# Editing a nanobody against a rhodanese domain-containing protein

The target was a rhodanese domain-containing protein from Pseudomonadota, possibly one domain of a larger chain.

Target sequence: MRTLILCVVLWLSSSLVASEKPYAPESLPGATILTAEEVISLILANPDLIVIDSRKKTEYIKGHIEGAINILNTELLLEDLDLLVPDRTTALLFYCNGLRCLRSSDSITRVVGWGYTNIYWFRGGWKEWTEKRLPVVTE

Starting nanobody: QLQLVESGGGLVQAGGSMRLSCAASGSGNVYWKGWHRQAPGKQRELVAAIYSEYTYYDDSVKGRFTISRDNTKNTVYLQMNSLKVEDTAVYYCARRTYTSDSTGAYWGQGTQVTVSS

This is the structural model for those sequences.
């Protein structure tokens, strides 16, 4: 009585399915969410406003909001920001590509944790800006 | 380095008009241009600003003042109509750039506007 169990190892090739990026949070403690029109009003009325583009450099050079400084979320460091924006009450505005971009929300979470108290978030980001045909500059 | 020079101030009767000019020399990526004023004993206040094609006016001057620019002359203007004694102040132009030292605005020396009744 010898039962030969033939183990057939089936190599199943799994199709790699690209997952959609998660939505950015709908709110963040310490930040005020703005529409594109509210961003324009903020820029106009706040001459000391710092606008931070949290997108990749390659995206920034193809077009960005006039006056924005490009700082990727993973490159945003306390010591660098403290030199650039030593007053923790200075208005900061963050944006990235849109509703599925986690870079600007990560940047905001960092700067709130560092004691910056006047934070704005353009959550609709570059997608909303361009869909509304608002002004674009290049490098 | 960006340098700003205001001109066009002086004495004017109430109800009159005046145009201020702000000429810039030097270079920089300028995205925000504005006019502030400082009355005696008061804090400097934003009067008008221009960003791209968009404008802002303080409620006290809306409908009377107009900000404009001439990019060929690198000059910003403030047209002031229906002037009131309360508009008496030193007027400063300012410009904002984005650079490695983006923490400061560039300011002109100021020009006096005096509105007599």
């Amino acid at each position: 009585m010898r039962t030969l169990i033939l183990c057939v190892v089936l190599w199943l090739s799994s199709s790699l399915v690209a997952s959609e990026k998660p939505y950015a949070p709908e709110s963040l403690p310490g930040a005020t969410i703005l529409t594109a029109e509210e961003v324009i009003s903020l820029i106009l009325a706040n001459p000391d406003l710092i606008v931070i583009d949290s997108r990749k450099k390659t995206e920034y050079i193809k077009g960005h909001i006039e006056g924005a400084i490009n700082i990727l979320n993973t490159e945003l460091l306390l010591e660098d920001l403290d030199l650039l924006v030593p007053d923790r009450t200075t208005a900061l505005l963050f944006y990235c590509n849109g509703l599925r971009c986690l870079r600007s929300s990560d940047s905001i979470t960092r700067v709130v944790g560092w004691g910056y108290t006047n934070i704005y978030w353009f959550r609709g980001g570059w997608k909303e800006w361009t869909e509304k045909r608002l002004p674009v500059v290049t490098e | 380095q960006l340098q700003l020079v205001e001109s066009g101030g002086g004495l004017v009767q109430a109800g009159g008009s005046m145009r201020l000019s702000c000429a810039a020399s030097g270079s920089g990526n300028v995205y925000w241009k504005g006019w502030h004023r400082q009355a005696p004993g008061k804090q400097r206040e934003l009067v008008a600003a221009i960003y791209s094609e968009y404008t802002y006016y303080d409620d006290s001057v809306k409908g009377r003042f107009t900000i404009s620019r001439d990019n060929t002359k690198n000059t910003v203007y403030l047209q002031m109509n229906s002037l009131k004694v309360e508009d008496t102040a030193v007027y400063y132009c300012a410009r904002r750039t984005y650079t490695s030292d983006s923490t400061g605005a560039y300011w002109g020396q100021g020009t006096q506007v005096t509105v007599s009744s």

The site on the target combined a hydrophobic helical patch (I40, I43, L44, A45), the loop after it (P47 to L49), and a second loop (H64 to A68) leading into a strand at I69 and N70. Both chains are numbered sequentially, without an antibody numbering scheme.

Initially, binder W32 in CDR1 and Y51, Y54 and Y56 in CDR2 lay against the helix, while binder Y31 in CDR1 and R96 and Y98 in CDR3 met the loops. Each variant was built on, and compared with, the best design so far, called the reference. All structures and binding outcomes here were predicted, and none was measured.

## Y31F

Y31F versus the reference: predicted binding was better. With or without its hydroxyl, this CDR1 ring rested on target E66 and G67. Elsewhere, binder S100 gained packing against target Y60 and a backbone-to-backbone hydrogen bond with target N70, so the benefit may have been indirect. This variant became the reference.

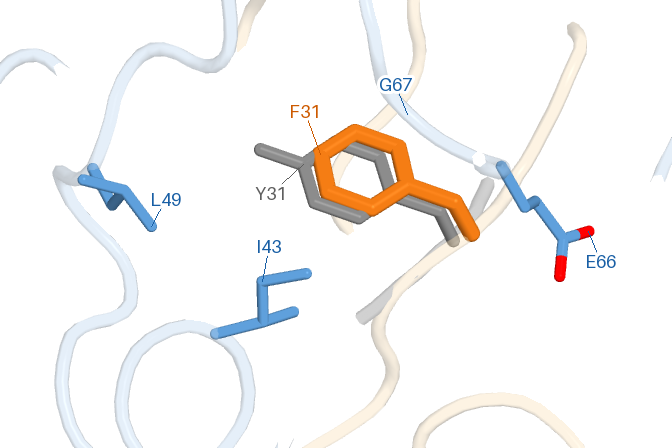
Y31F near target I43, L49, E66 and G67, with the old side chain gray, the new one orange and target residues blue. Here and below, any dashes link polar atoms that lie close in one sampled model; the description keeps to bonds found in a majority of the models.

## A49F

It was A49F, in CDR2, that was evaluated next, and the resulting binder was predicted to hold the target far more loosely than the reference. The alanine had only grazed target L44, and with phenylalanine the binder could not be placed reliably. There may have been too little room for a ring.

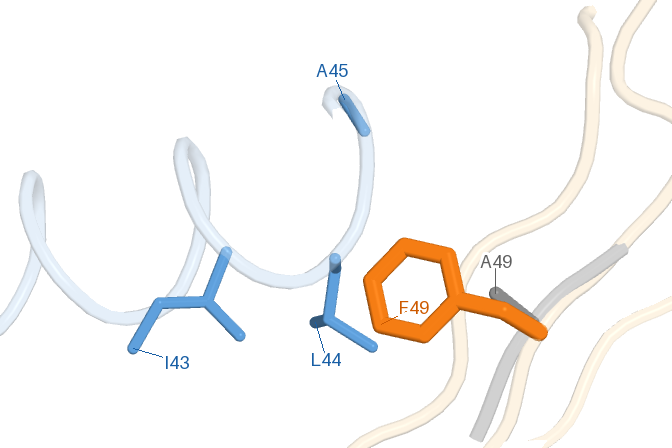
A49F laid onto the reference pose, beside target I43, L44 and A45.

## Y54P+R96L

As a variant of the reference, Y54P+R96L was a far weaker predicted binder. Binder Y54 had covered target I40 and P135, while binder R96 had hydrogen-bonded to the backbone of target P47 and formed a salt bridge with D48. Proline lacks the broad ring and leucine the charge, but no dependable pose emerged, and neither edit could be blamed alone.

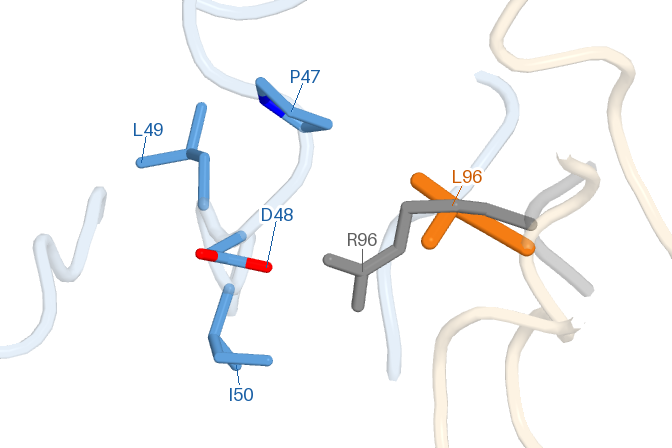
R96L laid onto the reference pose, near target P47, D48, L49 and I50.

## T103W

Against the reference, T103W came out worse in the prediction. This CDR3 threonine had brushed target I50, I69 and L84. Tryptophan packed against I50 and L84, but binder S100 lost its hold on target Y60 and N70, suggesting that fitting the larger side chain disturbed the loop.

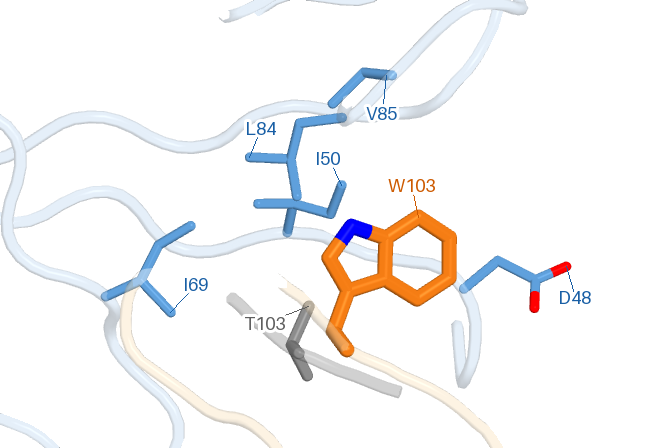
T103W with target I50, I69, L84 and V85.

## Y98V

When Y98V was evaluated, the modelled binding was looser than that of the reference. Binder Y98 had hydrogen-bonded to target H64 and rested on G67. Valine, short and without a hydroxyl, met target I69 instead, and binder S100 let go of target Y60 and N70. The tyrosine probably helped to position CDR3.

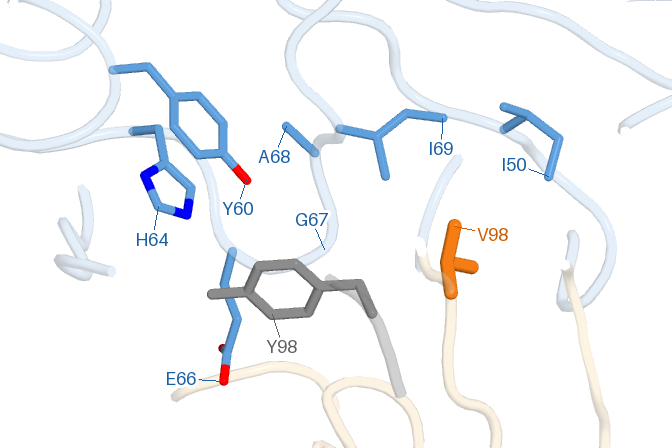
Y98V with target Y60, H64, G67 and I69.

## Y51F

As a variant of the reference, Y51F was expected to bind far more weakly. The CDR2 ring still lay against target I43, L44 and E66 and also reached W129, but the hydrogen bond to the E66 backbone disappeared. Contacts changed elsewhere too, including loss of the bond from binder Y98 to target H64. Unlike the hydroxyl at binder position 31, this one had a partner on the target, which may explain why the same chemical change had the opposite effect.

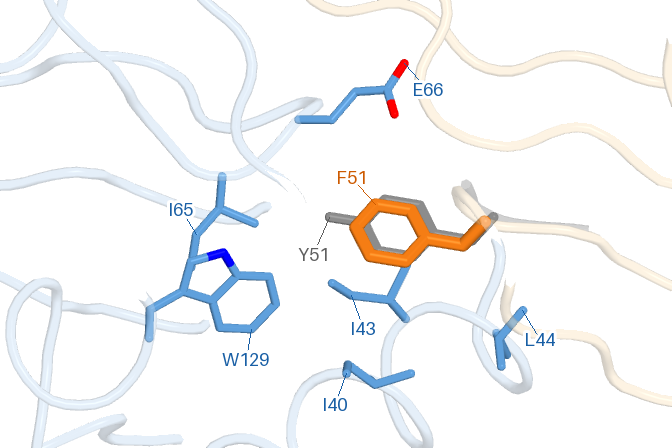
Y51F with target I43, L44, E66 and W129.

## A49F+T99M

A49F+T99M versus the reference: predicted binding was far worse. Binder T99, in CDR3, had only skimmed target Y60, A68 and I69, much as binder A49 had skimmed target L44. The variant found no reliable pose. Because A49F alone had done the same, little could be learned about the methionine.

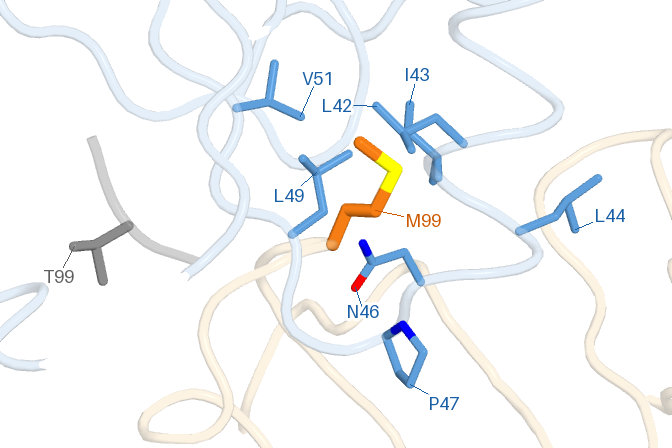
T99M laid onto the reference pose, with target I43, L44, P47 and L49.

## W32V

The next edit evaluated was W32V, and the result was a far looser predicted binder than the reference. Binder W32 had packed against target I43 and P47 and hydrogen-bonded to the backbone of I43 and L44. Valine kept no consistent contact, the pose shifted, and binder Y51 lost its bond to target E66. Tryptophan, with a broad face and a donor NH, appeared to act as an anchor.

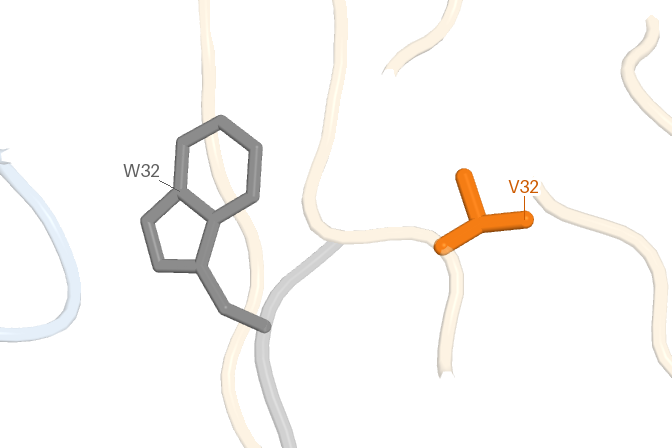
W32V with the old binder laid onto the new pose and no target residue close enough to draw.

## D101F

Built on the reference, D101F was computed to be a far weaker binder. This CDR3 aspartate had made only glancing contact with target I69 and L84, whereas phenylalanine settled among target I50, I69, I71, L81, L84 and V85. Binder F31 changed partners, binder Y51 lost its bond to target E66, and binder Y54 left target P135. Reaching this hydrophobic patch apparently cost more elsewhere than it returned.

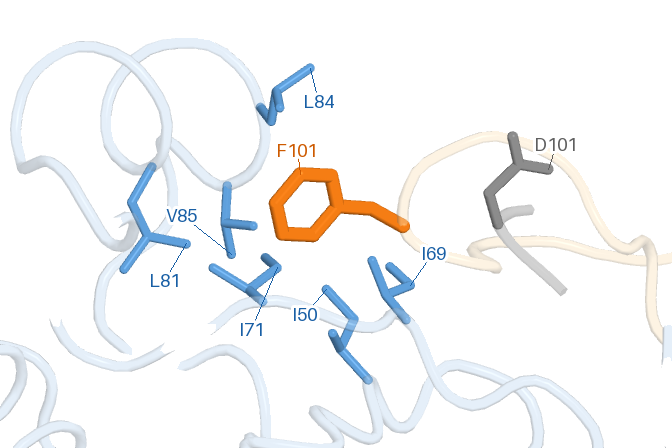
D101F with target I50, I69, I71, L81, L84 and V85, the old binder laid onto the new pose.

## W32I+R96W

Compared with the reference, W32I+R96W was predicted to be far worse. Binder W32 had bonded to the target backbone at I43 and L44, and binder R96 had engaged target P47 and D48. No trustworthy pose remained. Isoleucine has no side-chain donor and tryptophan cannot form a salt bridge, so either edit could have contributed.

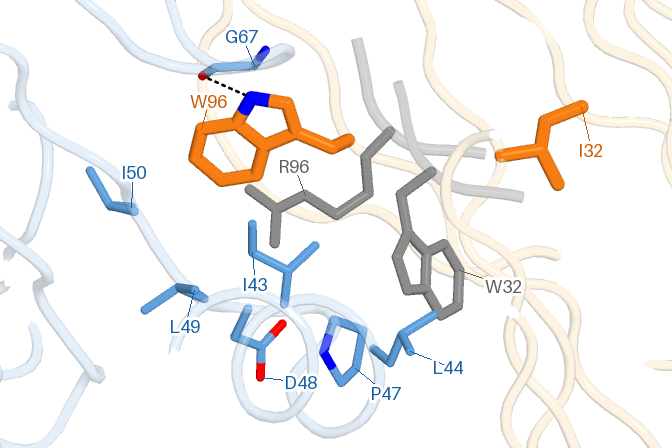
W32I+R96W with target I43, L44, P47 and D48.

## W32R

It was W32R that came next, and the resulting binder was modelled as looser than the reference. Arginine preserved the bonds to the backbone of target I43 and L44 and the packing against I43 and P47. Other contacts rearranged, with binder Y56 leaving target A45 and binder Y98 losing its bond to target H64. The penalty was milder than for valine, suggesting that a long donor replaced part of what the rigid indole supplied.

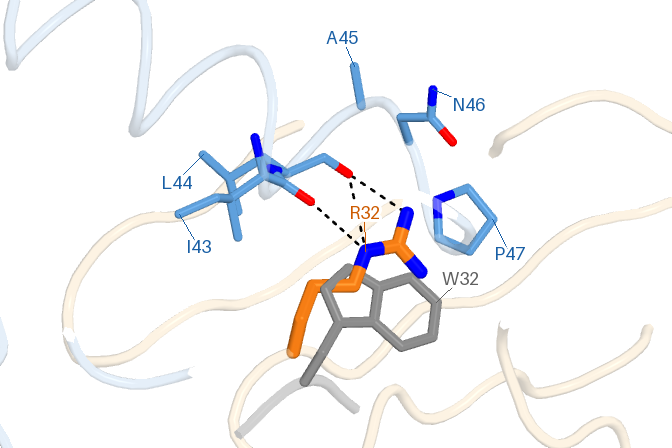
W32R with target I43, L44, A45 and P47.

## T103R

As a variant of the reference, T103R was a weaker predicted binder. Where threonine had lightly touched target I50, I69 and L84, arginine found no lasting partner, and binder S100 again lost target Y60 and N70. Since tryptophan had cost the same contacts, added bulk or the loss of threonine seemed a likelier cause than charge.

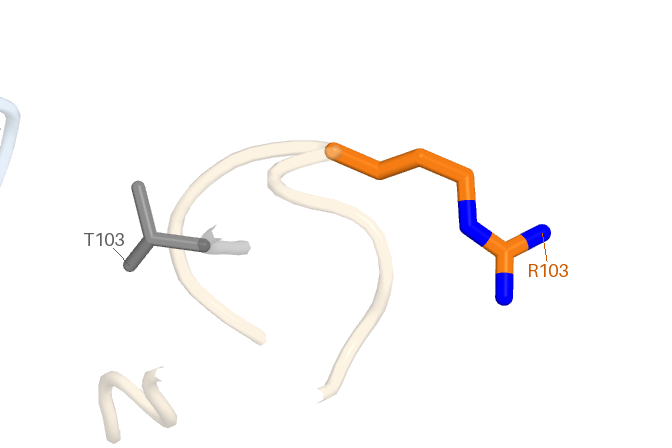
T103R with the old binder laid onto the new pose and no target residue near enough to show.

## F31K

F31K versus the reference: computed binding was far worse. Lysine might seem suited to target E66, but it made a backbone hydrogen bond and packed there without forming a salt bridge. The ring's contact with target G67 vanished, as did the bonds from binder Y51 and Y98 to target E66 and H64. A flat ring probably fitted this loop better than a flexible, charged chain.

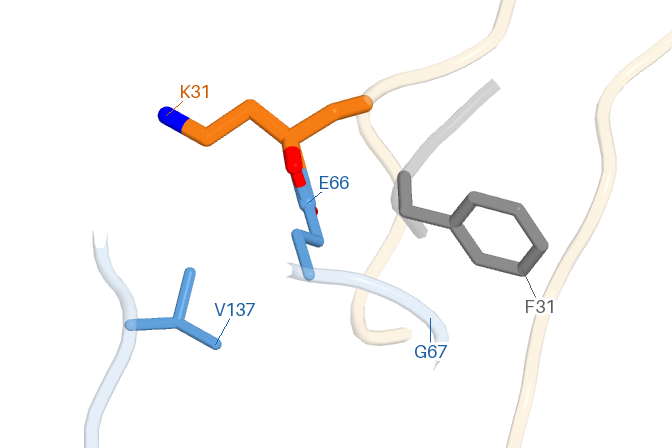
F31K with target E66, G67 and V137.

## Y51K

When Y51K was evaluated, it gave a far looser predicted binder than the reference. Lysine retained neither the tyrosine's packing against target I43, L44 and E66 nor its bond to the E66 backbone, and binder W32 lost its bond to target I43. Taken with Y51F, this suggested that the position needed a hydroxyl held in place by a ring.

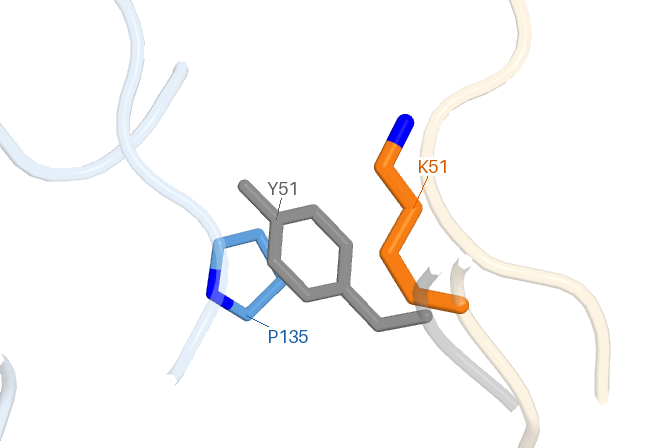
Y51K with target P135, the old binder laid onto the new pose.

## F31H+D101F

As a variant of the reference, F31H+D101F was expected to be a far weaker binder. Histidine kept the packing against target E66 and G67 and added a hydrogen bond to E66, while binder F101 again reached the hydrophobic patch. However, binder Y98 lost its bond to target H64, and binder S100 lost target Y60 and N70. D101F alone had fared far worse too, leaving the effect of histidine unresolved.

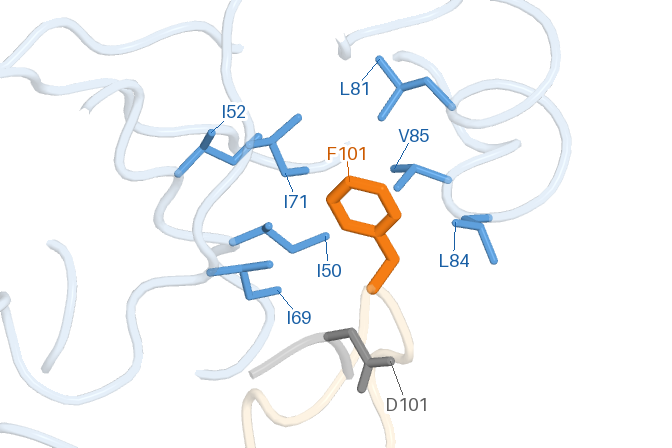
D101F with target I50, I69, L84 and V85, the old binder laid onto the new pose.

## S52T+D101T

Against the reference, S52T+D101T came out better in the prediction. In CDR2, binder T52 kept serine's contact with target P135 and, with an extra methyl group, also met E66. Binder T101, like the aspartate, only brushed target I69 and L84. Binder R96 traded packing against target D48 for a bond to the L49 backbone, and binder Y98 gained packing against target H64 and E66. The loops may have seated more snugly, though neither edit could be credited alone. This variant, still carrying Y31F, became the reference.

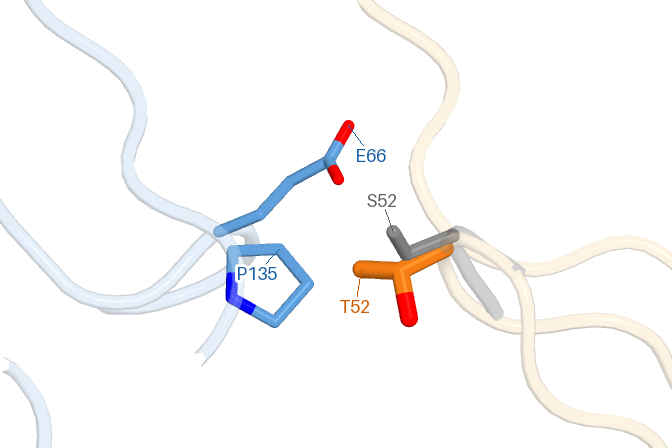
S52T with target E66 and P135.

## Y98I

It was Y98I that was evaluated next, and the resulting binder was predicted to be looser than the new reference. Binder Y98 had bonded to target H64 and lain along H64, E66, G67 and A68. Isoleucine touched only target G67 and I69. As with valine, a branched aliphatic side chain seemed unable to replace the tyrosine's reach and hydroxyl.

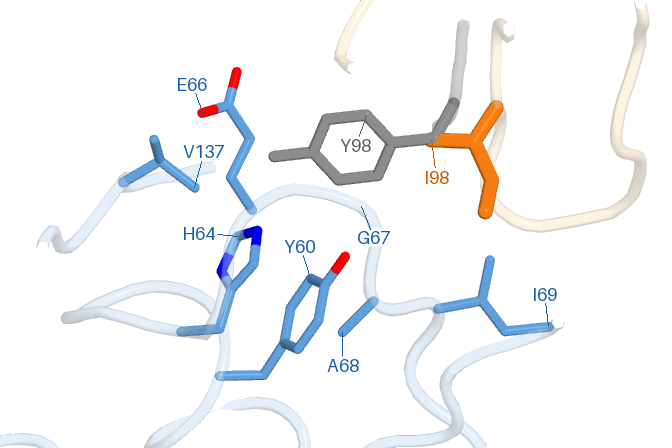
Y98I with target H64, E66, G67, A68 and I69.

## The final design: Y31F+S52T+D101T

The best design overall carried Y31F+S52T+D101T. It was predicted to bind far better than the starting nanobody, and its interface was modelled with confidence.

Final sequence: QLQLVESGGGLVQAGGSMRLSCAASGSGNVFWKGWHRQAPGKQRELVAAIYTEYTYYDDSVKGRFTISRDNTKNTVYLQMNSLKVEDTAVYYCARRTYTSTSTGAYWGQGTQVTVSS

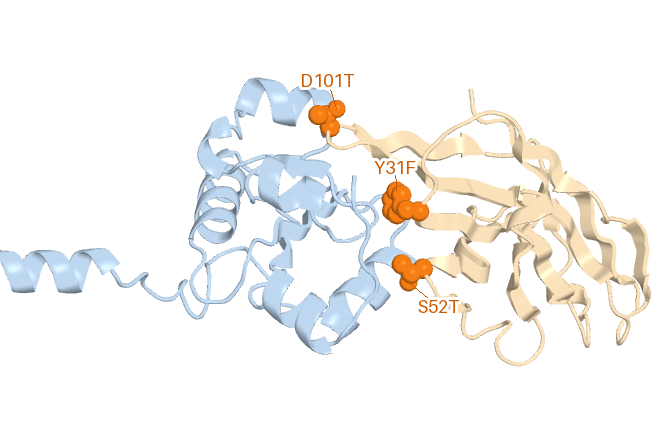
The final complex, with the target pale blue, the binder pale orange and the side chains changed by Y31F+S52T+D101T as orange spheres.

## What this target wants from a binder

The predictions favored side chains that both packed and hydrogen-bonded: binder W32 at the target helix, binder Y51 between that helix and target E66, and binder Y98 at target H64. Every replacement tried at these positions lowered predicted binding. Binder Y54 and Y56 added helix packing, and binder R96 bonded to the backbone of target P47 and L49, although none was edited alone.

Around this core, the predictions favored phenylalanine at binder position 31, the threonine pair at 52 and 101, and the original small residues at 49 and 103, with binder S100 seated against target Y60 and N70. They disfavored lysine at binder positions 31 and 51, and bulky side chains at 49, 101 and 103. New hydrophobic contacts near target I50 and L84 brought no predicted gain when established hydrogen bonds were lost alongside them.